Designing a minibinder for a Spirosoma nucleotidyltransferase domain

The target is a polymerase beta nucleotidyltransferase domain-containing protein from Spirosoma.

Target sequence: MNAGLPNEILEQITTVFQRNEAVEQAILYGSRAMGTHRLGSDIDLAVSGSGLTFSKLLSLMSQLEDLDLLYSFDVQQLEKITNADLIDHIKRVGICIYTASERANQA

Starting binder sequence: PKTIRERLRIAGKIARTIRFIRKLVRMLPADIAQEGPNSPNAKILRRFIEMSMRELRRLIRELRRP

Modelled complex:
Amino acid sequence: MNAGLPNEILEQITTVFQRNEAVEQAILYGSRAMGTHRLGSDIDLAVSGSGLTFSKLLSLMSQLEDLDLLYSFDVQQLEKITNADLIDHIKRVGICIYTASERANQA
Amino acid sequence: PKTIRERLRIAGKIARTIRFIRKLVRMLPADIAQEGPNSPNAKILRRFIEMSMRELRRLIRELRRP
Repeated sequence: MNAGLPNEILEQITTVFQRNEAVEQAILYGSRAMGTHRLGSDIDLAVSGSGLTFSKLLSLMSQLEDLDLLYSFDVQQLEKITNADLIDHIKRVGICIYTASERANQA
Repeated sequence: PKTIRERLRIAGKIARTIRFIRKLVRMLPADIAQEGPNSPNAKILRRFIEMSMRELRRLIRELRRP
């Protein structure tokens, strides 16, 4: 499963995560994770990592914007989400598209 | 002098920088309303906005050069 995204887009996004060592996990959620997205829907990401500060989150957002994709990104820090409906949504339908351990397994 | 292709590349980067600035500005009112204008996250947001505005001005100057 390509998480509702072409492989080429996933590879570009993953490359950004790999360059940002504080990112330990990234979860796709929202309409793309549910398969209900419309043309032009945002890419909704929840990212996590114990070293991921707010400053690093903003830097990550900047790097994703620089990918020159047709879509915009909505990026949240998983550990900081307080909305219970959003937390339940991510648990139900979230698709993990990146873990830092995958880089170690490719060495 | 710059080619049309080079001008379009710079213009594209300007547009992406503006889009990022708009996202940061949109985040700022919620932080201020809850934690005040001097909250840690508001300070960080303002710094990123300042850096991005400097980059935007640099790109505009670059585009204006022959």

All structures and binding outcomes described here come from computation, and none has been measured.

The starting binder is the first reference, the design against which a mutation is judged. In its first helix, K23 forms a salt bridge with target E65 and hydrogen bonds to target S72 and the backbone of F73. What does K23Y do?

The mutation is predicted to be deleterious, and K23 stays. The tyrosine rests against target M61 and hydrogen bonds to the backbone of V75, but the lysine's contacts are gone. A positive charge probably serves better beside the acidic E65 than an uncharged ring does.

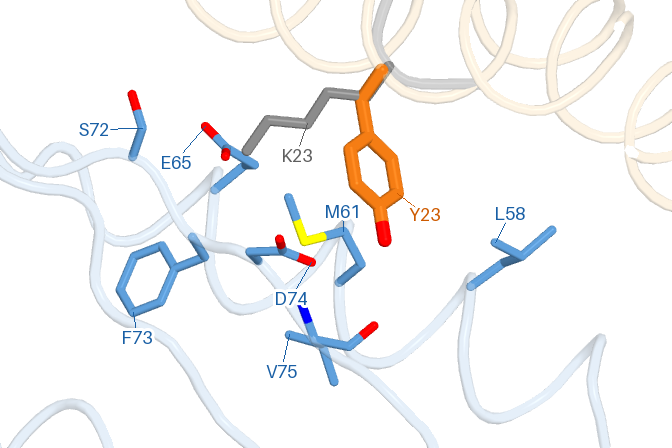
K23Y near target M61, E65, S72, F73 and V75, with the old side chain in gray, the new one in orange and target residues in blue. Each close-up shows one of several predicted models, with close polar atoms joined by dashes; only those that persist from model to model count as bonds in the text.

In the binder's second helix, F48 lies across the target's helical residues S55, L58 and S59. How does the design fare with F48L?

This round is predicted to be strongly deleterious, and F48 is retained. The model gives no reliable placement of the mutant on the target, so its contacts cannot be described. Leucine is also hydrophobic, which suggests that the size or flat shape of the ring matters here.

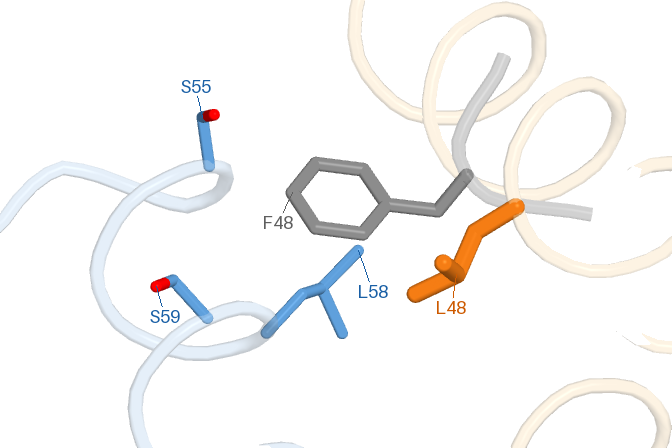
F48L with target S55, L58 and S59.

Binder R19, in the first helix, makes a salt bridge with target E65. What follows from R19Y?

The prediction is a deleterious change, so the reference stands. Y19 only grazes target S72. The likely cost is the loss of the charge pairing with E65, with little gained in exchange.

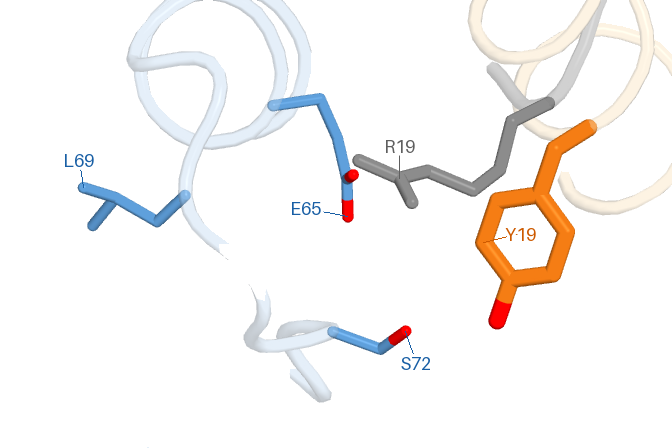
R19Y with target E65, L69 and S72.

N41, in the binder's second helix, sits against the ring of target F54. What is the effect of N41M?

Methionine is predicted to be deleterious and is not adopted. It still touches F54, so the contacts do not explain the result. An aromatic neighbor evidently does not guarantee a reward for a more hydrophobic side chain.

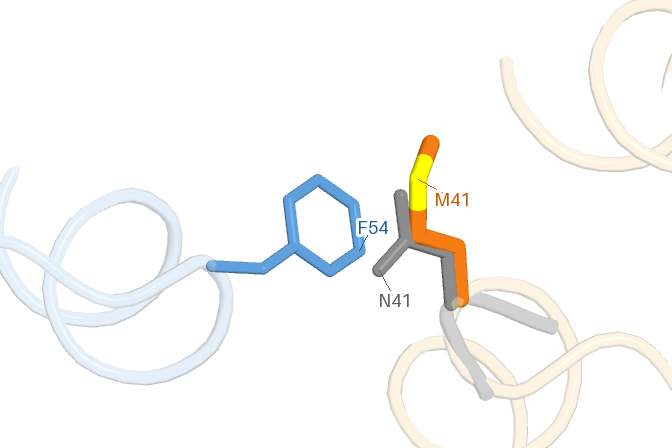
N41M beside target F54.

Starting again from binder N41 and its contact with target F54, what happens with N41E?

This mutation is predicted to be neutral, and the reference keeps N41. Glutamate maintains the F54 contact and adds a salt bridge with target K80. The position may be exposed to water, where a polar residue is comfortable and an ion pair often adds little.

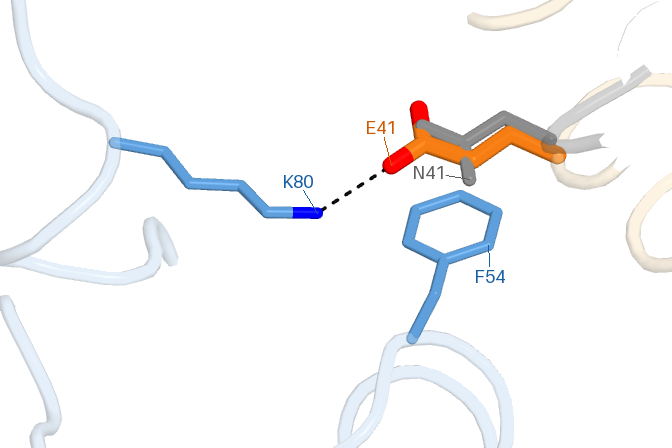
N41E with target F54 and K80.

D31, in the binder's first helix, has no consistent contact with the target. How does D31I compare?

D31I is predicted to be beneficial, and this design becomes the reference. The isoleucine reaches target F54, while binder L24 loosens its contact with target L58. Replacing a charged side chain with a nonpolar one probably extends the hydrophobic cover over F54 enough to outweigh that loss.

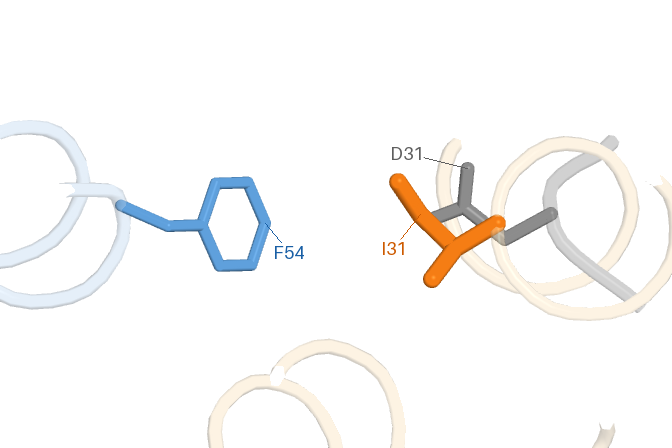
D31I beside target F54.

With I31 in place, binder F48 rests on target L58 and S59. What does F48I bring?

The outcome is predicted to be strongly deleterious, so F48 remains. Isoleucine touches L58 but not S59, and binder I44 also loses its contact with target F54. As with leucine, a smaller aliphatic side chain seems unable to cover the surface that the ring spans.

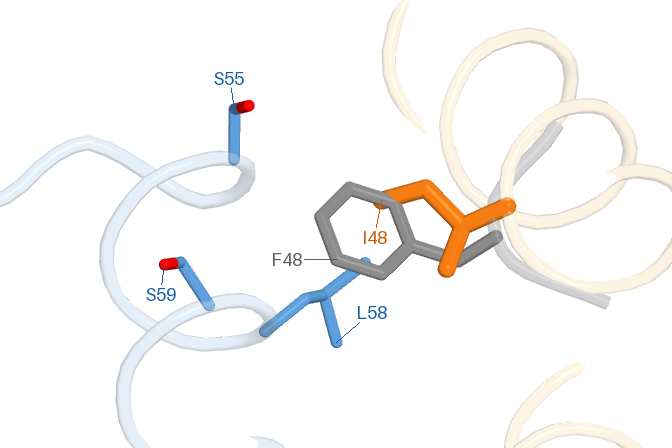
F48I with target S55, L58 and S59.

Binder Q34, in the first helix, makes no lasting contact with the target. Does Q34A change the picture?

The change is predicted to be neutral and is not carried forward. Alanine makes no lasting contact either, which fits a position outside the interface.

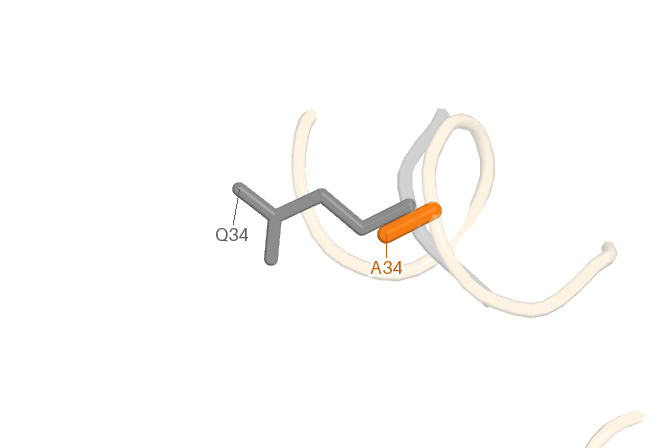
Q34A, with no target residue close enough to be drawn.

I44, in the binder's second helix, nestles against target F54 and S55. How does I44V turn out?

Valine is predicted to be neutral, leaving I44 in the reference. It touches the same target residues. Although shorter by a carbon, it keeps the branched, nonpolar shape of isoleucine, and that appears to be sufficient.

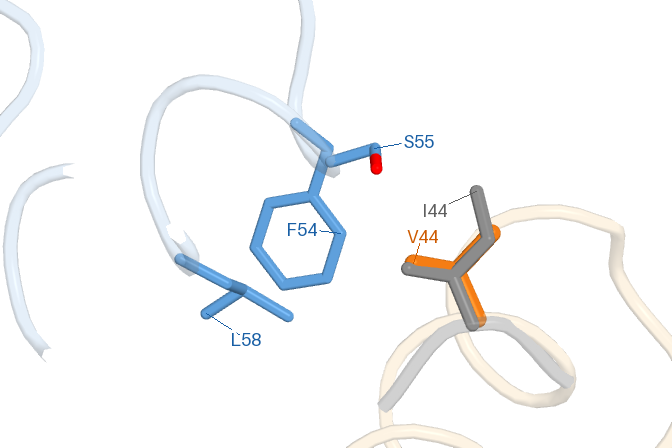
I44V with target F54, S55 and L58.

In the reference, L24 of the binder's first helix only brushes target L58. What comes of L24F?

A strongly deleterious effect is predicted, and L24 is kept. The phenylalanine does meet both L58 and M61 of the target, so the contacts alone do not account for the drop. The ring may be too bulky for this space, disturbing the fit of the helices around it.

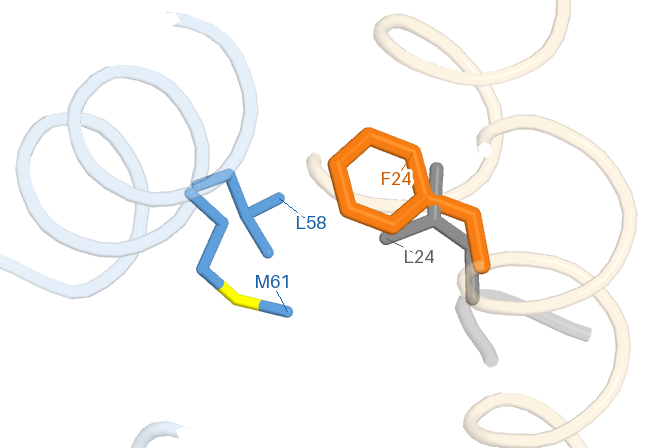
L24F with target L58 and M61.

Binder F48 again supplies the starting point, with its ring against target L58 and S59. What is expected of F48Y?

Tyrosine is predicted to be deleterious, though less so than leucine or isoleucine, and is set aside. It preserves the contacts with L58 and S59. Keeping the ring probably limits the damage, while the added hydroxyl may be crowded or may lose water without finding a partner.

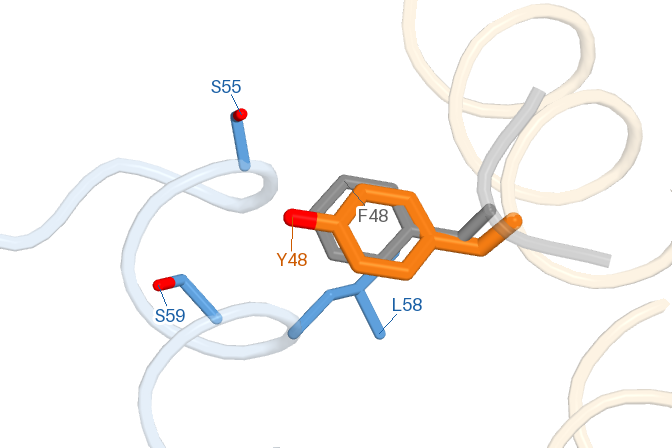
F48Y with target S55, L58 and S59.

Binder I44 contacts target F54 and S55. How does the design respond to I44N?

The round is predicted to be strongly deleterious, so I44 stays. Asparagine touches S55 and hydrogen bonds to it, but leaves F54. Farther away, binder R16 loses its contact with target D68, and binder R19 its salt bridge with target E65. Together with the valine result, this suggests that nonpolar contact with F54 helps seat the whole binder and that a hydrogen bond cannot replace it.

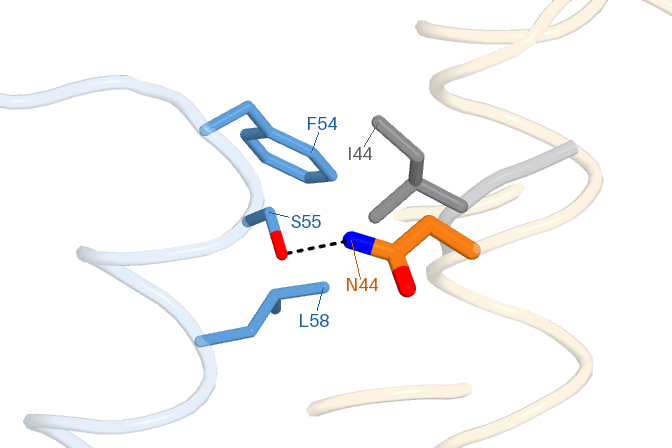
I44N with target F54, S55 and L58.

Next along the second helix, binder L45 lies against target F54 and L58. What does L45N do?

L45N is predicted to be beneficial and joins D31I in the new reference. Asparagine only skims F54 and L58, and the gains appear in the first helix. Binder R16 now lies against target D66 and forms a salt bridge with it, while binder K23 presses against target E65. The local contacts do not explain the benefit, but giving up the leucine may let the binder settle closer to these acidic residues.

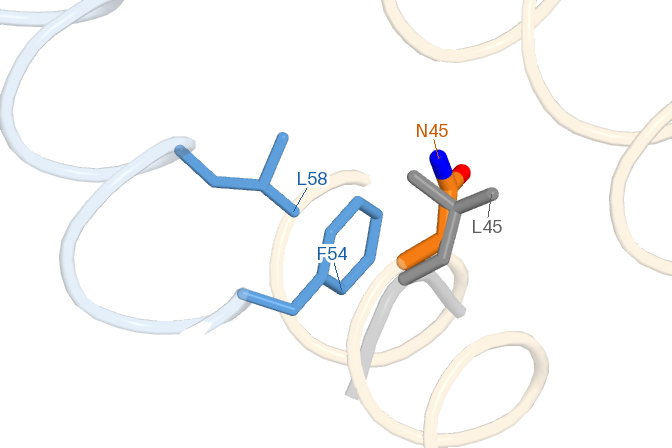
L45N with target F54 and L58.

F20, in the binder's first helix, covers target M61, S62 and E65. What is the consequence of F20E?

Glutamate is predicted to be strongly deleterious, and the reference holds. E20 touches and hydrogen bonds to S62 but gives up M61 and E65. Binder L24 picks up target M61, yet the R16 salt bridge to target D66 and the close packing of K23 against E65 both disappear. Removing the ring and placing a negative charge near an acidic surface probably both contribute.

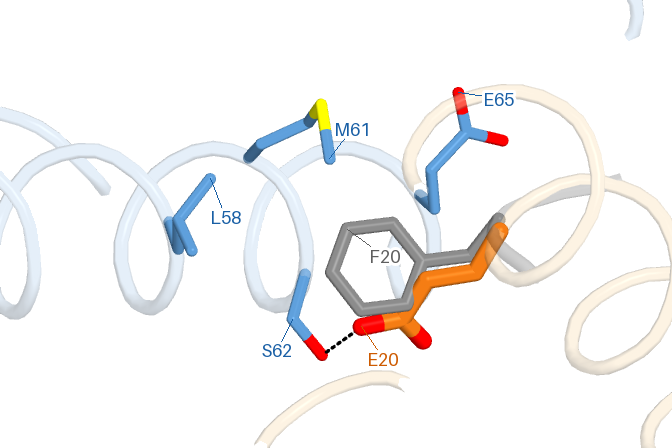
F20E with target L58, M61, S62 and E65.

The reference now carries I31 and N45, and its N41 still touches target F54. How does N41I fare?

The mutation is predicted to be deleterious and is dropped. Isoleucine keeps the F54 contact, so again the contacts offer no explanation. With methionine also unfavorable and glutamate tolerated, this position seems to prefer a polar side chain.

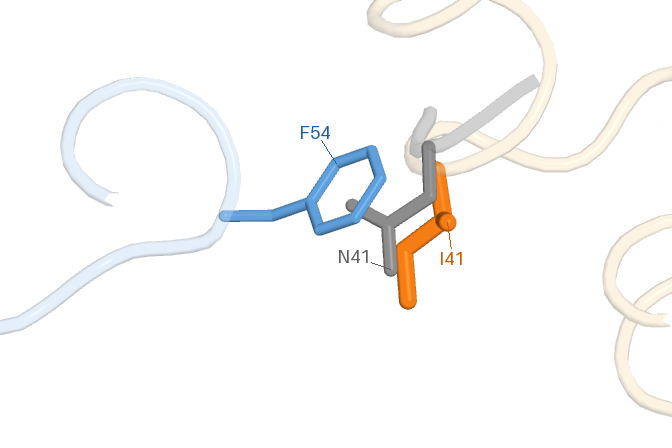
N41I beside target F54.

In this reference, binder R19 forms a salt bridge with target E65, hydrogen bonds to the backbone of D68, L69 and Y71, and lies against L69 and S72. What happens with R19N?

The predicted effect is deleterious, and R19 is retained. Asparagine touches and hydrogen bonds to E65 but does not reach the target's loop, and binder K23 no longer packs closely against E65. Neither tyrosine nor asparagine offers arginine's combination of reach, positive charge and hydrogen bond donors, which likely explains both results.

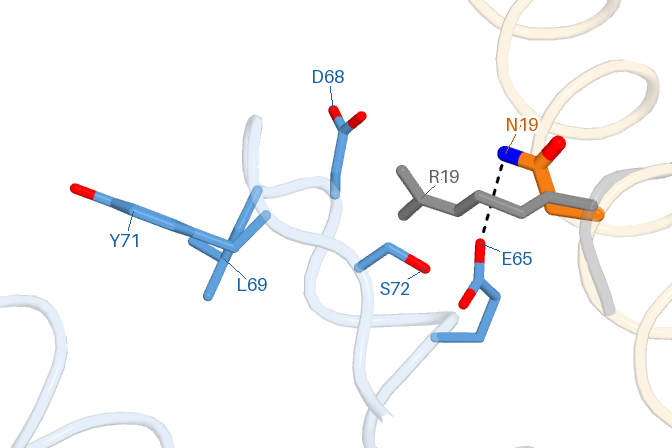
R19N with target E65, D68, L69, Y71 and S72.

Binder F20 spans target M61, S62 and E65. What does F20Y make of this site?

It is predicted to be neutral, so F20 stays. Tyrosine keeps those contacts and adds a hydrogen bond to the backbone of target L58. Set beside the glutamate result, this suggests that the aromatic ring does the useful work, with the hydroxyl accommodated at no clear gain.

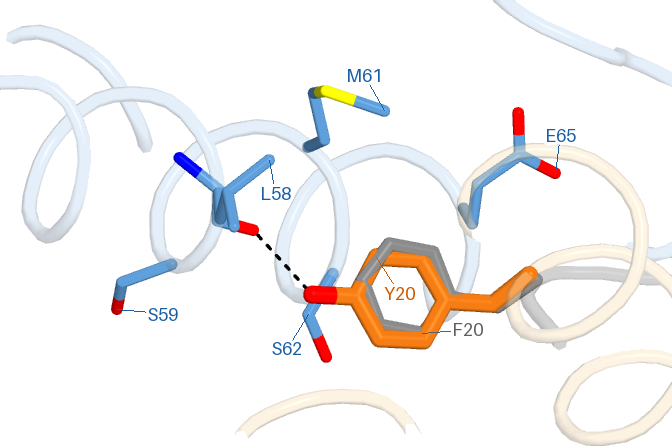
F20Y with target L58, S59, M61, S62 and E65.

The best design overall is the starting binder with D31I and L45N. It is predicted to bind much better than the start, and its interface is modelled with confidence.

Final binder sequence: PKTIRERLRIAGKIARTIRFIRKLVRMLPAIIAQEGPNSPNAKINRRFIEMSMRELRRLIRELRRP

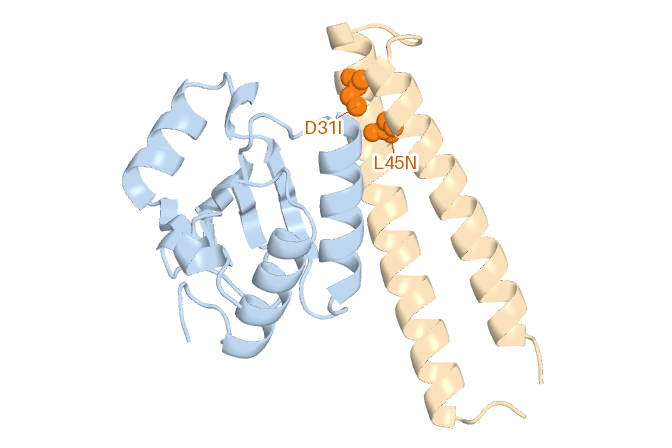
The whole final complex, with the target in pale blue, the binder in pale orange and the side chains changed by D31I and L45N as orange spheres.

Along the target's helical surface from F54 to S62, the predictions favor nonpolar side chains of well-matched size. Binder position 48 does best with phenylalanine over S55, L58 and S59, and position 20 accepts phenylalanine or tyrosine over M61 and S62. Target F54 is well served by isoleucine at binder position 31 and isoleucine or valine at 44. L24 and M27 complete the binder's hydrophobic patch, although M27 is never varied.

Around the target's acidic E65 and D66 and the neighboring loop, the predictions favor long, positively charged side chains. Binder R19 and K23 pair with E65 and hydrogen bond to the target backbone, and K23 also reaches target D42 in the final model. Binder K13 and R16 pair with D66, though neither is tested by mutation.

The predictions argue against removing the charge at binder position 19 or 23, putting glutamate at 20 or asparagine at 44, enlarging 24 to phenylalanine, or replacing the ring at 48 with an aliphatic side chain. They also discourage making every neighbor of target F54 hydrophobic: position 41 does better with asparagine or glutamate than with methionine or isoleucine, and position 45 does better with asparagine than with leucine.